Researcher: The target is a stress-response A/B barrel domain-containing protein: MYRHIVLFKFRDDIDSLNREKAFLSFKEEIEALPAIIPTIKEIEVGKNKNESEVWDICLNSLFESLEDIKAYGLHPAHQEIAAKLKPLLTSRSCVDYKSWID

The starting binder is a nanobody, numbered sequentially along its chain: QVQLQESGGGLVQPGGSLRLSCAASGFSVSDYTMNWVRQAPGEGREWVSSILHLTGKIYYADSVKGRFTIARDNVKNTLYLLMDSLKSDDTAVYYCARMNRDSKTSRYLYDSWGQGTQVTVSS

Computed backbone of the complex, before any changes:
């Protein structure tokens, strides 16, 4: 199986209240997607608690293939959610890796 | 005791309309993502529609978009599915389901189901 891991960093001018609101909305909408996109095997959105790092949000997900990750990325429901978060972000980083233990 | 009770199914002609209800007890429908799922004879369960508790965002399966409307009444603690322009392919048992995240697996699961209500669209 493959893990799709995404890190997000908010723009510095987004205050703590708006960061929390955006995080909760993003978490709820993303974590509802497996009902709509059954190729998502696991998905979780969490806050970074490592204060020595710059990232604010982590998306951690599990798929059977890289093709399923690509189809998820192109899915209209995902694109609509991503489009709402994108204006609030300054950085995004992503890795897809073959999980040894899944 | 979490319970879900569907009602409002029946026999209708193609092009007809039905209103399904799901009465919830033991929890508030406003606190959970709520769903309609259907199962046609001899087939697996098919997701129909969802309403998210926090954002109120609504999703529909492509097969029902423009014909079905999900709604909830927080005062009556009830979920609805308004079905218009019904087709023979809509014949199924319709279930109301509460969605929750399973502890430890991170999987998103339906953790409570109703008994279902039969919708039959005669040709």
């Amino acid at each position: 199986m493959y893990r799709h891991i995404v890190l997000f960093k908010f723009r510095d001018d987004i205050d703590s209240l708006n960061r929390e609101k955006a995080f909760l909305s993003f978490k709820e909408e993303i974590e509802a997607l497996p009902a709509i996109i059954p190729t998502i095997k696991e998905i979780e959105v969490g806050k970074n608690k490592n204060e020595s790092e710059v990232w604010d949000i982590c998306l951690n997900s599990l798929f059977e293939s890289l093709e399923d990750i690509k189809a998820y990325g192109l899915h209209p429901a995902h694109q609509e959610i991503a489009a709402k978060l994108k204006p609030l972000l300054t950085s995004r980083s992503c890795v897809d890796y073959k999980s040894w233990i899944d | 005791q979490v319970q879900l009770q569907e009602s409002g199914g029946g026999l209708v002609q193609p092009g007809g309309s039905l209103r399904l209800s799901c009465a919830a007890s033991g929890f508030s429908v406003s606190d959970y993502t709520m769903n309609w799922v259907r199962q046609a004879p001899g087939e697996g369960r098919e997701w129909v529609s969802s309403i998210l508790h926090l954002t109120g965002k609504i999703y529909y399966a492509d097969s029902v978009k423009g014909r079905f409307t999900i709604a909830r009444d927080n005062v009556k603690n009830t979920l609805y599915l308004l079905m218009d322009s019904l087709k023979s392919d809509d014949t199924a048992v319709y279930y109301c389901a509460r969605m929750n995240r399973d502890s430890k697996t991170s999987r998103y699961l339906y953790d409570s189901w109703g008994q279902g209500t039969q919708v039959t669209v005669s040709s």

Modeller: All structures and changes in binding here are predictions, not measurements.

Researcher: If Leu52→Lys + Tyr108→Lys were adopted in the binder, would the pair be worth keeping?

Modeller: No, predicted binding declines. Leu52 in CDR2 rests against target Glu28, Glu29 and Ala32, and Tyr108 in CDR3 against target Glu31. Lysines might seem suited to those glutamates, but the variant has no reliable placement, so lost packing is only a possible cause.

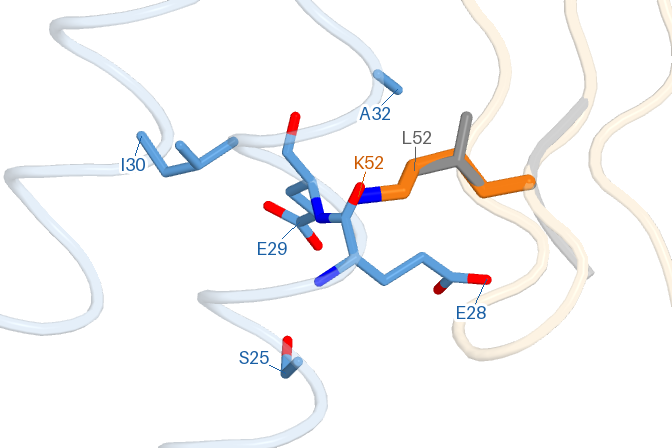
Leu52→Lys is overlaid on the earlier pose, with the old side chain gray, the new one orange and target residues, including Glu28, Glu29 and Ala32, blue. These views use one predicted model apiece and draw its polar contacts as dashes; only those that persist from model to model count as bonds in the text.

Researcher: Leu52→Asp + Ser106→Asp: good idea or bad idea for binding?

Modeller: Bad idea; computed binding drops, and the start remains the running best. Leu52 lies against target Glu28 and Glu29, while Ser106 in CDR3 grazes target Ile43 and Glu44. The new contacts are uncertain, but both aspartates could be repelled by these acidic surroundings.

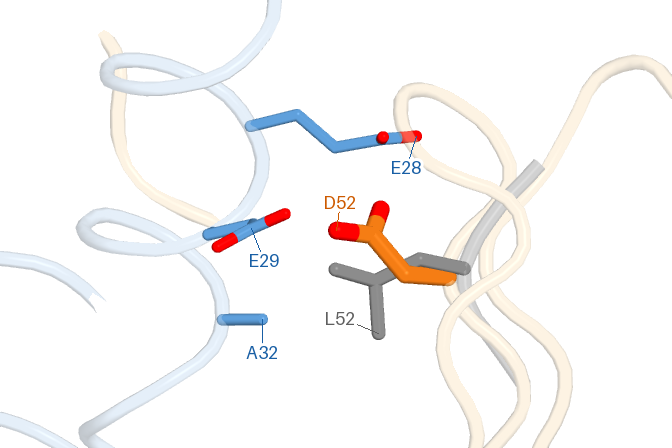
Leu52→Asp is overlaid on the earlier pose beside target Glu28, Glu29 and Ala32.

Researcher: How is binding affected by Thr105→Val?

Modeller: Very positively, in the prediction, and this becomes the running best. Thr105 in CDR3 has no stable contact, whereas valine, with a methyl replacing the hydroxyl, packs against target Glu42. Binder Lys104 gains a backbone-to-backbone hydrogen bond with target Ile43 and contact with Glu44, and binder Met99 meets target Ala32. The loop seems to settle along the target's strand, outweighing losses such as binder Arg107's salt bridge to target Glu42.

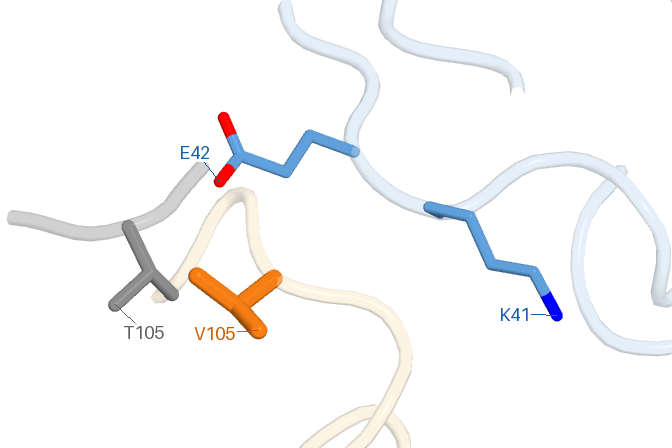
Thr105→Val appears beside target Lys41 and Glu42, with the old binder overlaid on the new pose.

Researcher: So if I add Leu52→His + Met99→Phe, does binding go down?

Modeller: Yes, it is predicted to drop sharply. Leu52 and CDR3's Met99 both touch Ala32 on a target helix. Two rigid rings may fit poorly there, though the variant cannot be placed with confidence and neither substitution is isolated.

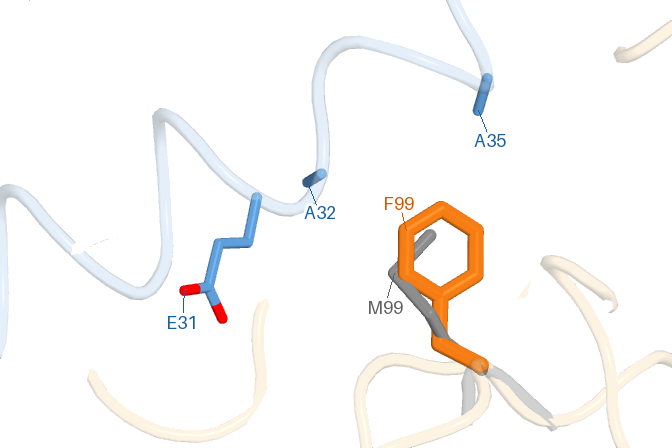
Met99→Phe is overlaid on the earlier pose beside target Glu31, Ala32 and Ala35.

Researcher: Would Lys104→Pro + Tyr110→Phe be worth keeping?

Modeller: No, modelled binding declines steeply. Binder position 110 skims target Ala35 either way. Lys104 has a salt bridge to target Glu42 and a backbone bond to Ile43, but proline retains only the packing against target Glu44. Binder Ser106 also loses hydrogen bonds to target Ile40 and Lys41. Proline lacks both the charge and a backbone NH, so it plausibly disrupts the pairing with this strand.

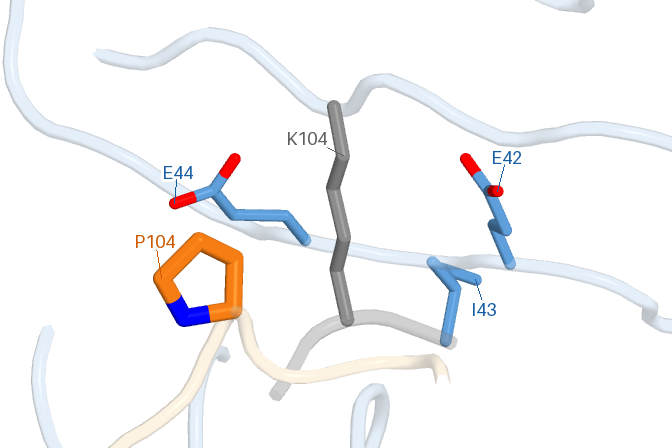
Lys104→Pro is shown with target Glu42, Ile43 and Glu44.

Researcher: Is Leu52→Asn alone a good idea or a bad one?

Modeller: A bad one; predicted binding falls a long way. Leucine's packing against target Glu28, Glu29 and Ala32 gives way to no dependable pose. The site probably wants a nonpolar group covering the alanine and the glutamates' carbon stems, which small, polar asparagine cannot supply.

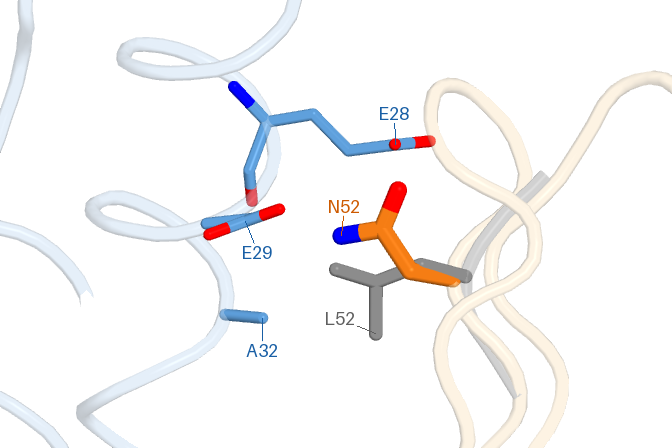
Leu52→Asn is overlaid on the earlier pose beside target Glu28, Glu29 and Ala32.

Researcher: How does Ser106→Leu affect binding?

Modeller: Very negatively, as modelled. In the running best, Ser106 nestles against target Pro34 and Lys41 and hydrogen-bonds to the backbone of Ile40 and Lys41. Leucine touches target Lys41 and Glu42 but makes none of those bonds, and binder Lys104 loses its bond to target Ile43. The extra bulk likely pushes the backbones apart.

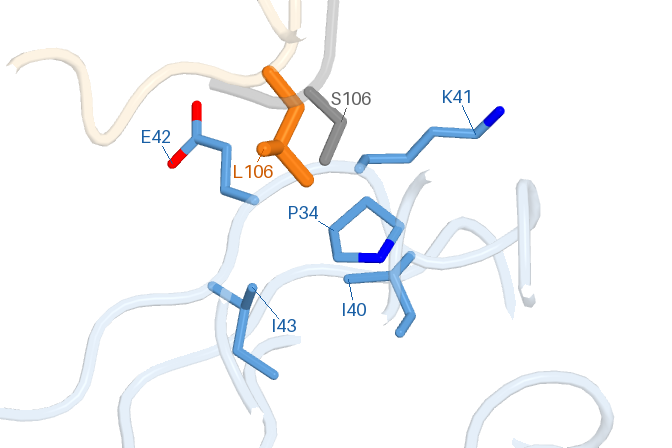
Ser106→Leu is shown with target Pro34, Ile40, Lys41 and Glu42.

Researcher: If I introduce Thr33→Gln + Ser106→Met, does binding go down?

Modeller: Yes, computed binding drops. In CDR1, Thr33 only brushes target Glu28, while glutamine reaches target Ala32. Methionine, however, loses serine's hydrogen bonds and merely grazes target Glu42 and Ile43, and binder Lys104 and Val105 lose strand contacts too. Crowding at 106 is again plausible, though not isolated here.

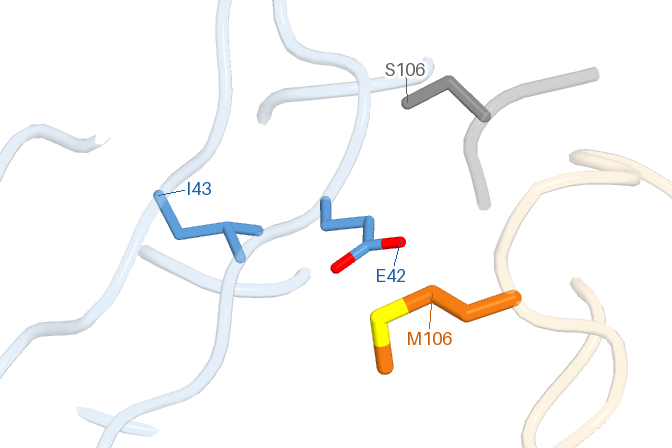
Ser106→Met appears beside target Glu42 and Ile43, with the old binder overlaid on the new pose.

Researcher: If Leu54→Asn + Tyr59→Leu were adopted, would they be worth keeping?

Modeller: No, expected binding declines greatly. In CDR2, Leu54 leans on target Leu24 and Tyr59 on target Ile36. Making one polar and shrinking the other may weaken both hydrophobic contacts, but there is no trustworthy pose to confirm it.

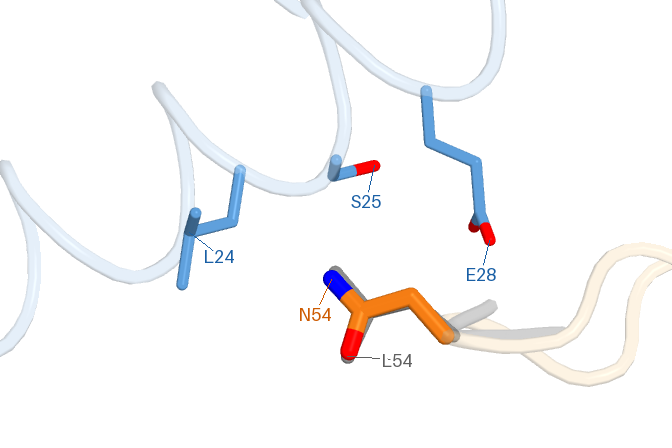
Leu54→Asn is shown with target Leu24, Ser25 and Glu28.

Researcher: Lys104→Gly: good idea or bad idea?

Modeller: Bad idea; predicted affinity drops. Lysine engages target Glu42, Ile43 and Glu44, whereas glycine holds no steady contact, and binder Val105 and Ser106 lose strand contacts as well. Glycine could in principle make the backbone bond, so its loss suggests that lysine's salt bridge or lower backbone flexibility helps position the loop.

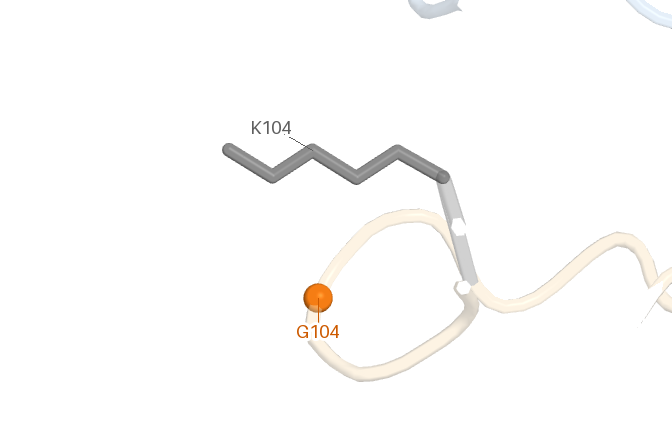
Lys104→Gly is shown with the old binder overlaid on the new pose and no target residue near enough to draw.

Researcher: How is binding affected by Thr33→Asp + Tyr59→Asn?

Modeller: Negatively, by a large predicted margin. Thr33 sits just within reach of target Glu28, where aspartate could be repelled, and asparagine removes the ring covering target Ile36. Either could matter, since the variant's position on the target is unresolved.

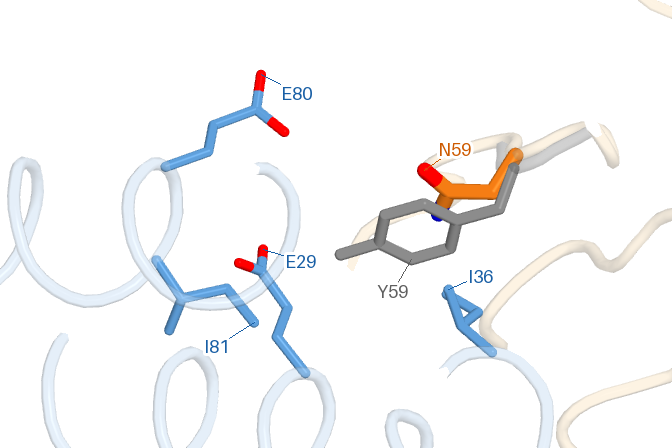
Tyr59→Asn is overlaid on the earlier pose beside target Glu29, Ile36, Glu80 and Ile81.

Researcher: So if I introduce His53→Gly + Ser106→Ala, does binding go down?

Modeller: No, it is predicted to go up, and both join Val105 in the running best. Position 53 in CDR2 bonds to target Glu28 through its backbone, which glycine preserves. Ala106 gives up serine's side-chain hydrogen bonds and contact with target Pro34, yet keeps the packing and backbone bond with target Lys41. Smallness seems to matter more than the hydroxyl, although the contacts do not explain the gain or assign it to either substitution.

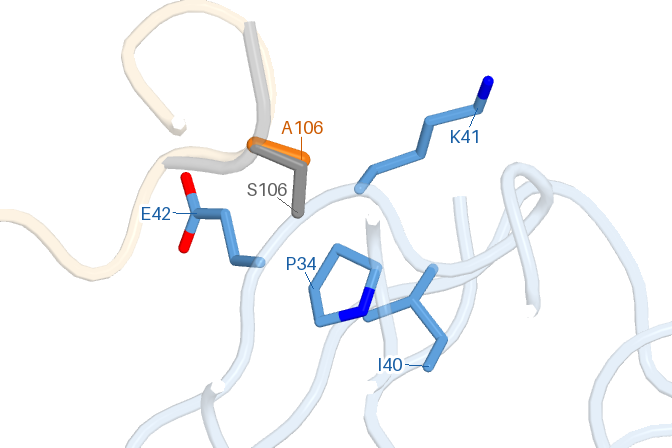
Ser106→Ala is shown with target Pro34, Ile40, Lys41 and Glu42.

Researcher: Would Thr55→Lys be worth adopting?

Modeller: No, modelled binding declines. Thr55 in CDR2 fits against target Ser25 and Glu29 and hydrogen-bonds to Glu28 through both backbone and side chain. Lysine hardly reaches that glutamate. Its positive charge, even with a new contact between binder Leu54 and target Ser25, apparently cannot replace threonine's close fit.

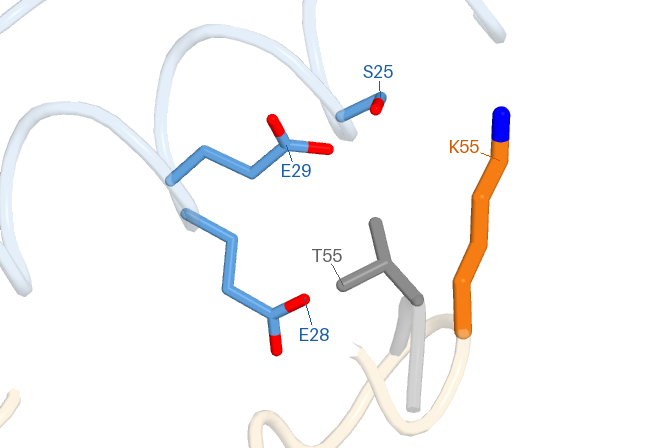
Thr55→Lys is shown with target Ser25, Glu28 and Glu29.

Researcher: Gly53→Ala + Val105→Ser: good or bad for binding?

Modeller: Good; computed affinity rises, and both enter the running best. Ala53 keeps the backbone bond to target Glu28. Ser105 only brushes target Lys41 and Glu42, giving up valine's packing, so the contacts do not account for the improvement. Alanine may steady CDR2, or serine may suit CDR3's shape, but their effects cannot be separated.

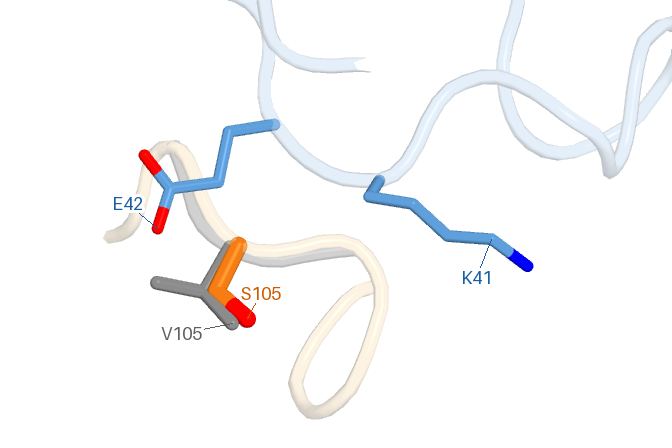
Val105→Ser is shown with target Lys41 and Glu42.

Researcher: What does Lys57→Ala + Leu109→Gly do to binding?

Modeller: It weakens it severely, by prediction. Lys57 in CDR2 forms a salt bridge with target Glu80, despite nearby target Lys84, and Leu109 in CDR3 covers target Pro34 and Ala35. No convincing pose emerges for the variant, perhaps because both loops lose a support at once.

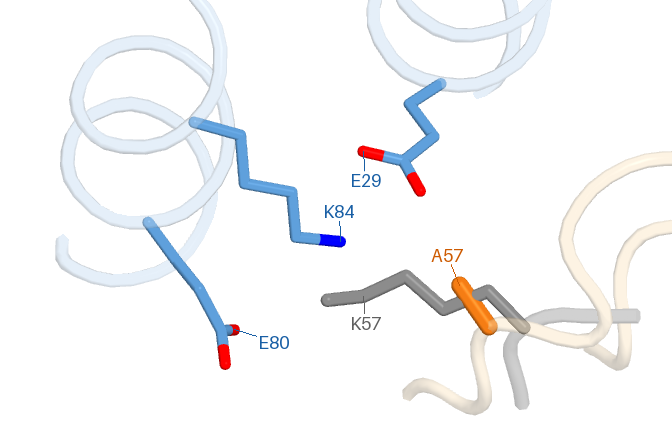
Lys57→Ala is shown with target Glu29, Glu80 and Lys84.

Researcher: If I introduce Thr55→Leu, does binding go down?

Modeller: Yes, it is expected to drop. Leucine keeps the backbone bond to target Glu28 but loses the side-chain bond and the packing against target Ser25 and Glu29. Binder Lys57 gains a salt bridge to target Glu29, evidently too little compensation. As with lysine at 55, a longer side chain seems a poor replacement for a compact one with a hydroxyl.

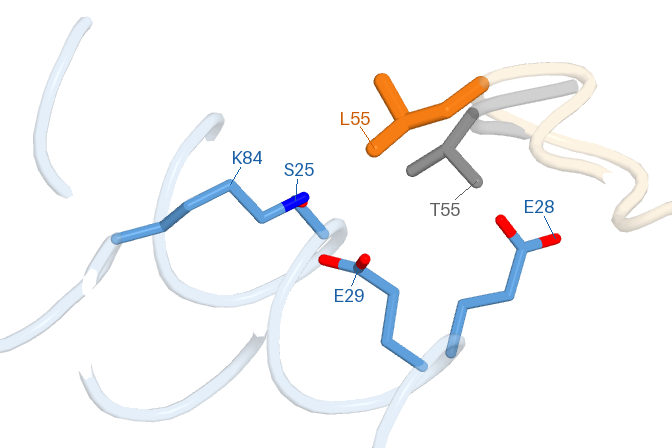
Thr55→Leu is shown with target Ser25, Glu28, Glu29 and Lys84.

Researcher: Would Lys104→Gly + Ser105→Thr be worth keeping?

Modeller: No, predicted binding declines. Lys104's salt bridge to target Glu42 and backbone bond to Ile43 disappear, leaving glycine in faint contact with target Glu44. Binder position 105 touches only lightly either way, and Ala106 loses its hold on target Lys41. This resembles Lys104→Gly alone, though threonine may contribute.

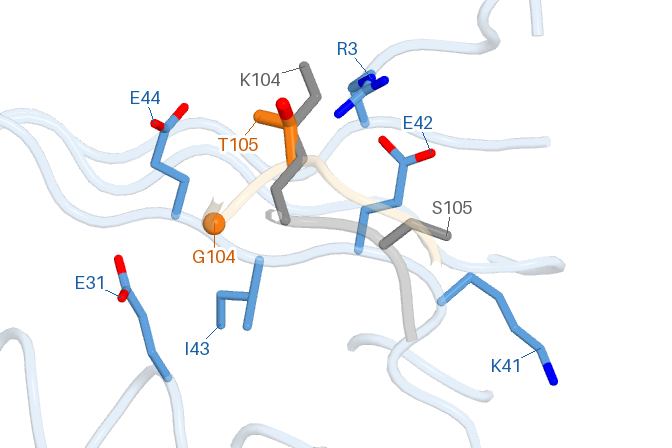
Lys104→Gly + Ser105→Thr is shown with target Lys41, Glu42, Ile43 and Glu44.

Researcher: Is Leu52→Tyr a good idea or a bad one?

Modeller: A bad one; modelled binding drops. Tyrosine meets target Glu28, Glu29 and Ala32 just as leucine does, so the contacts leave the loss unexplained. Its larger, flat ring may fit the helix less well.

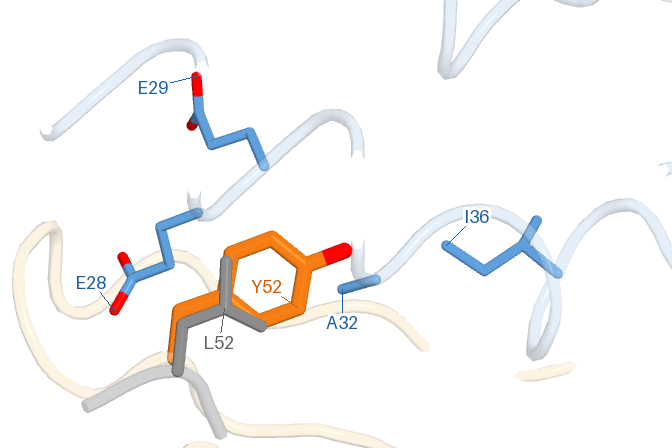
Leu52→Tyr is shown with target Glu28, Glu29, Ala32 and Ile36.

Researcher: Which design is best overall?

Modeller: The one carrying His53→Ala + Thr105→Ser + Ser106→Ala relative to the start. It is predicted to bind far better, with a confidently modelled interface: QVQLQESGGGLVQPGGSLRLSCAASGFSVSDYTMNWVRQAPGEGREWVSSILALTGKIYYADSVKGRFTIARDNVKNTLYLLMDSLKSDDTAVYYCARMNRDSKSARYLYDSWGQGTQVTVSS

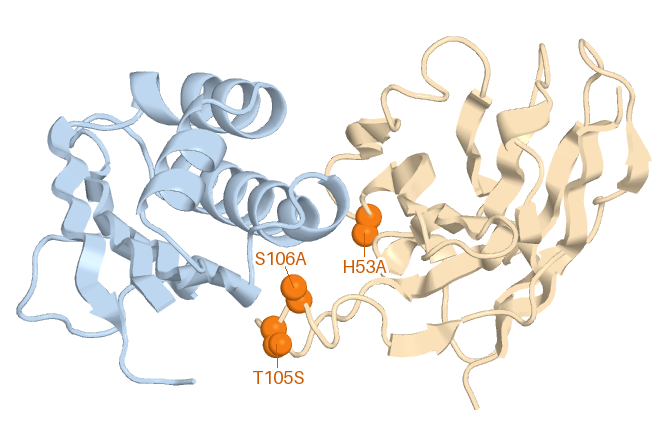
The whole final complex has the target in pale blue, the binder in pale orange and the side chains that differ from the start as orange spheres.

Researcher: What does this target want from a binder?

Modeller: The predictions favor a close fit to a helix and the neighboring strand. Against the helix, they favor binder Leu52 over polar or aromatic replacements, and Thr55 for its packing and hydrogen bonds to target Glu28. A small residue suffices at binder position 53, which bonds through its backbone. Binder Trp47, Leu54, Tyr59, Met99 and Leu109 provide nonpolar packing, and Lys57 pairs with target Glu80, though no round isolates their contributions.

Along the strand, they favor backbone pairing with target Lys41 and Ile43, supported by binder Lys104's salt bridge to target Glu42 and a small residue, alanine or serine, at binder position 106. At 105, valine and serine both appear in improved designs. The predictions argue against bulk at 106, glycine or proline at 104, and trading a well-fitted side chain for lysine merely because the target surface is acidic.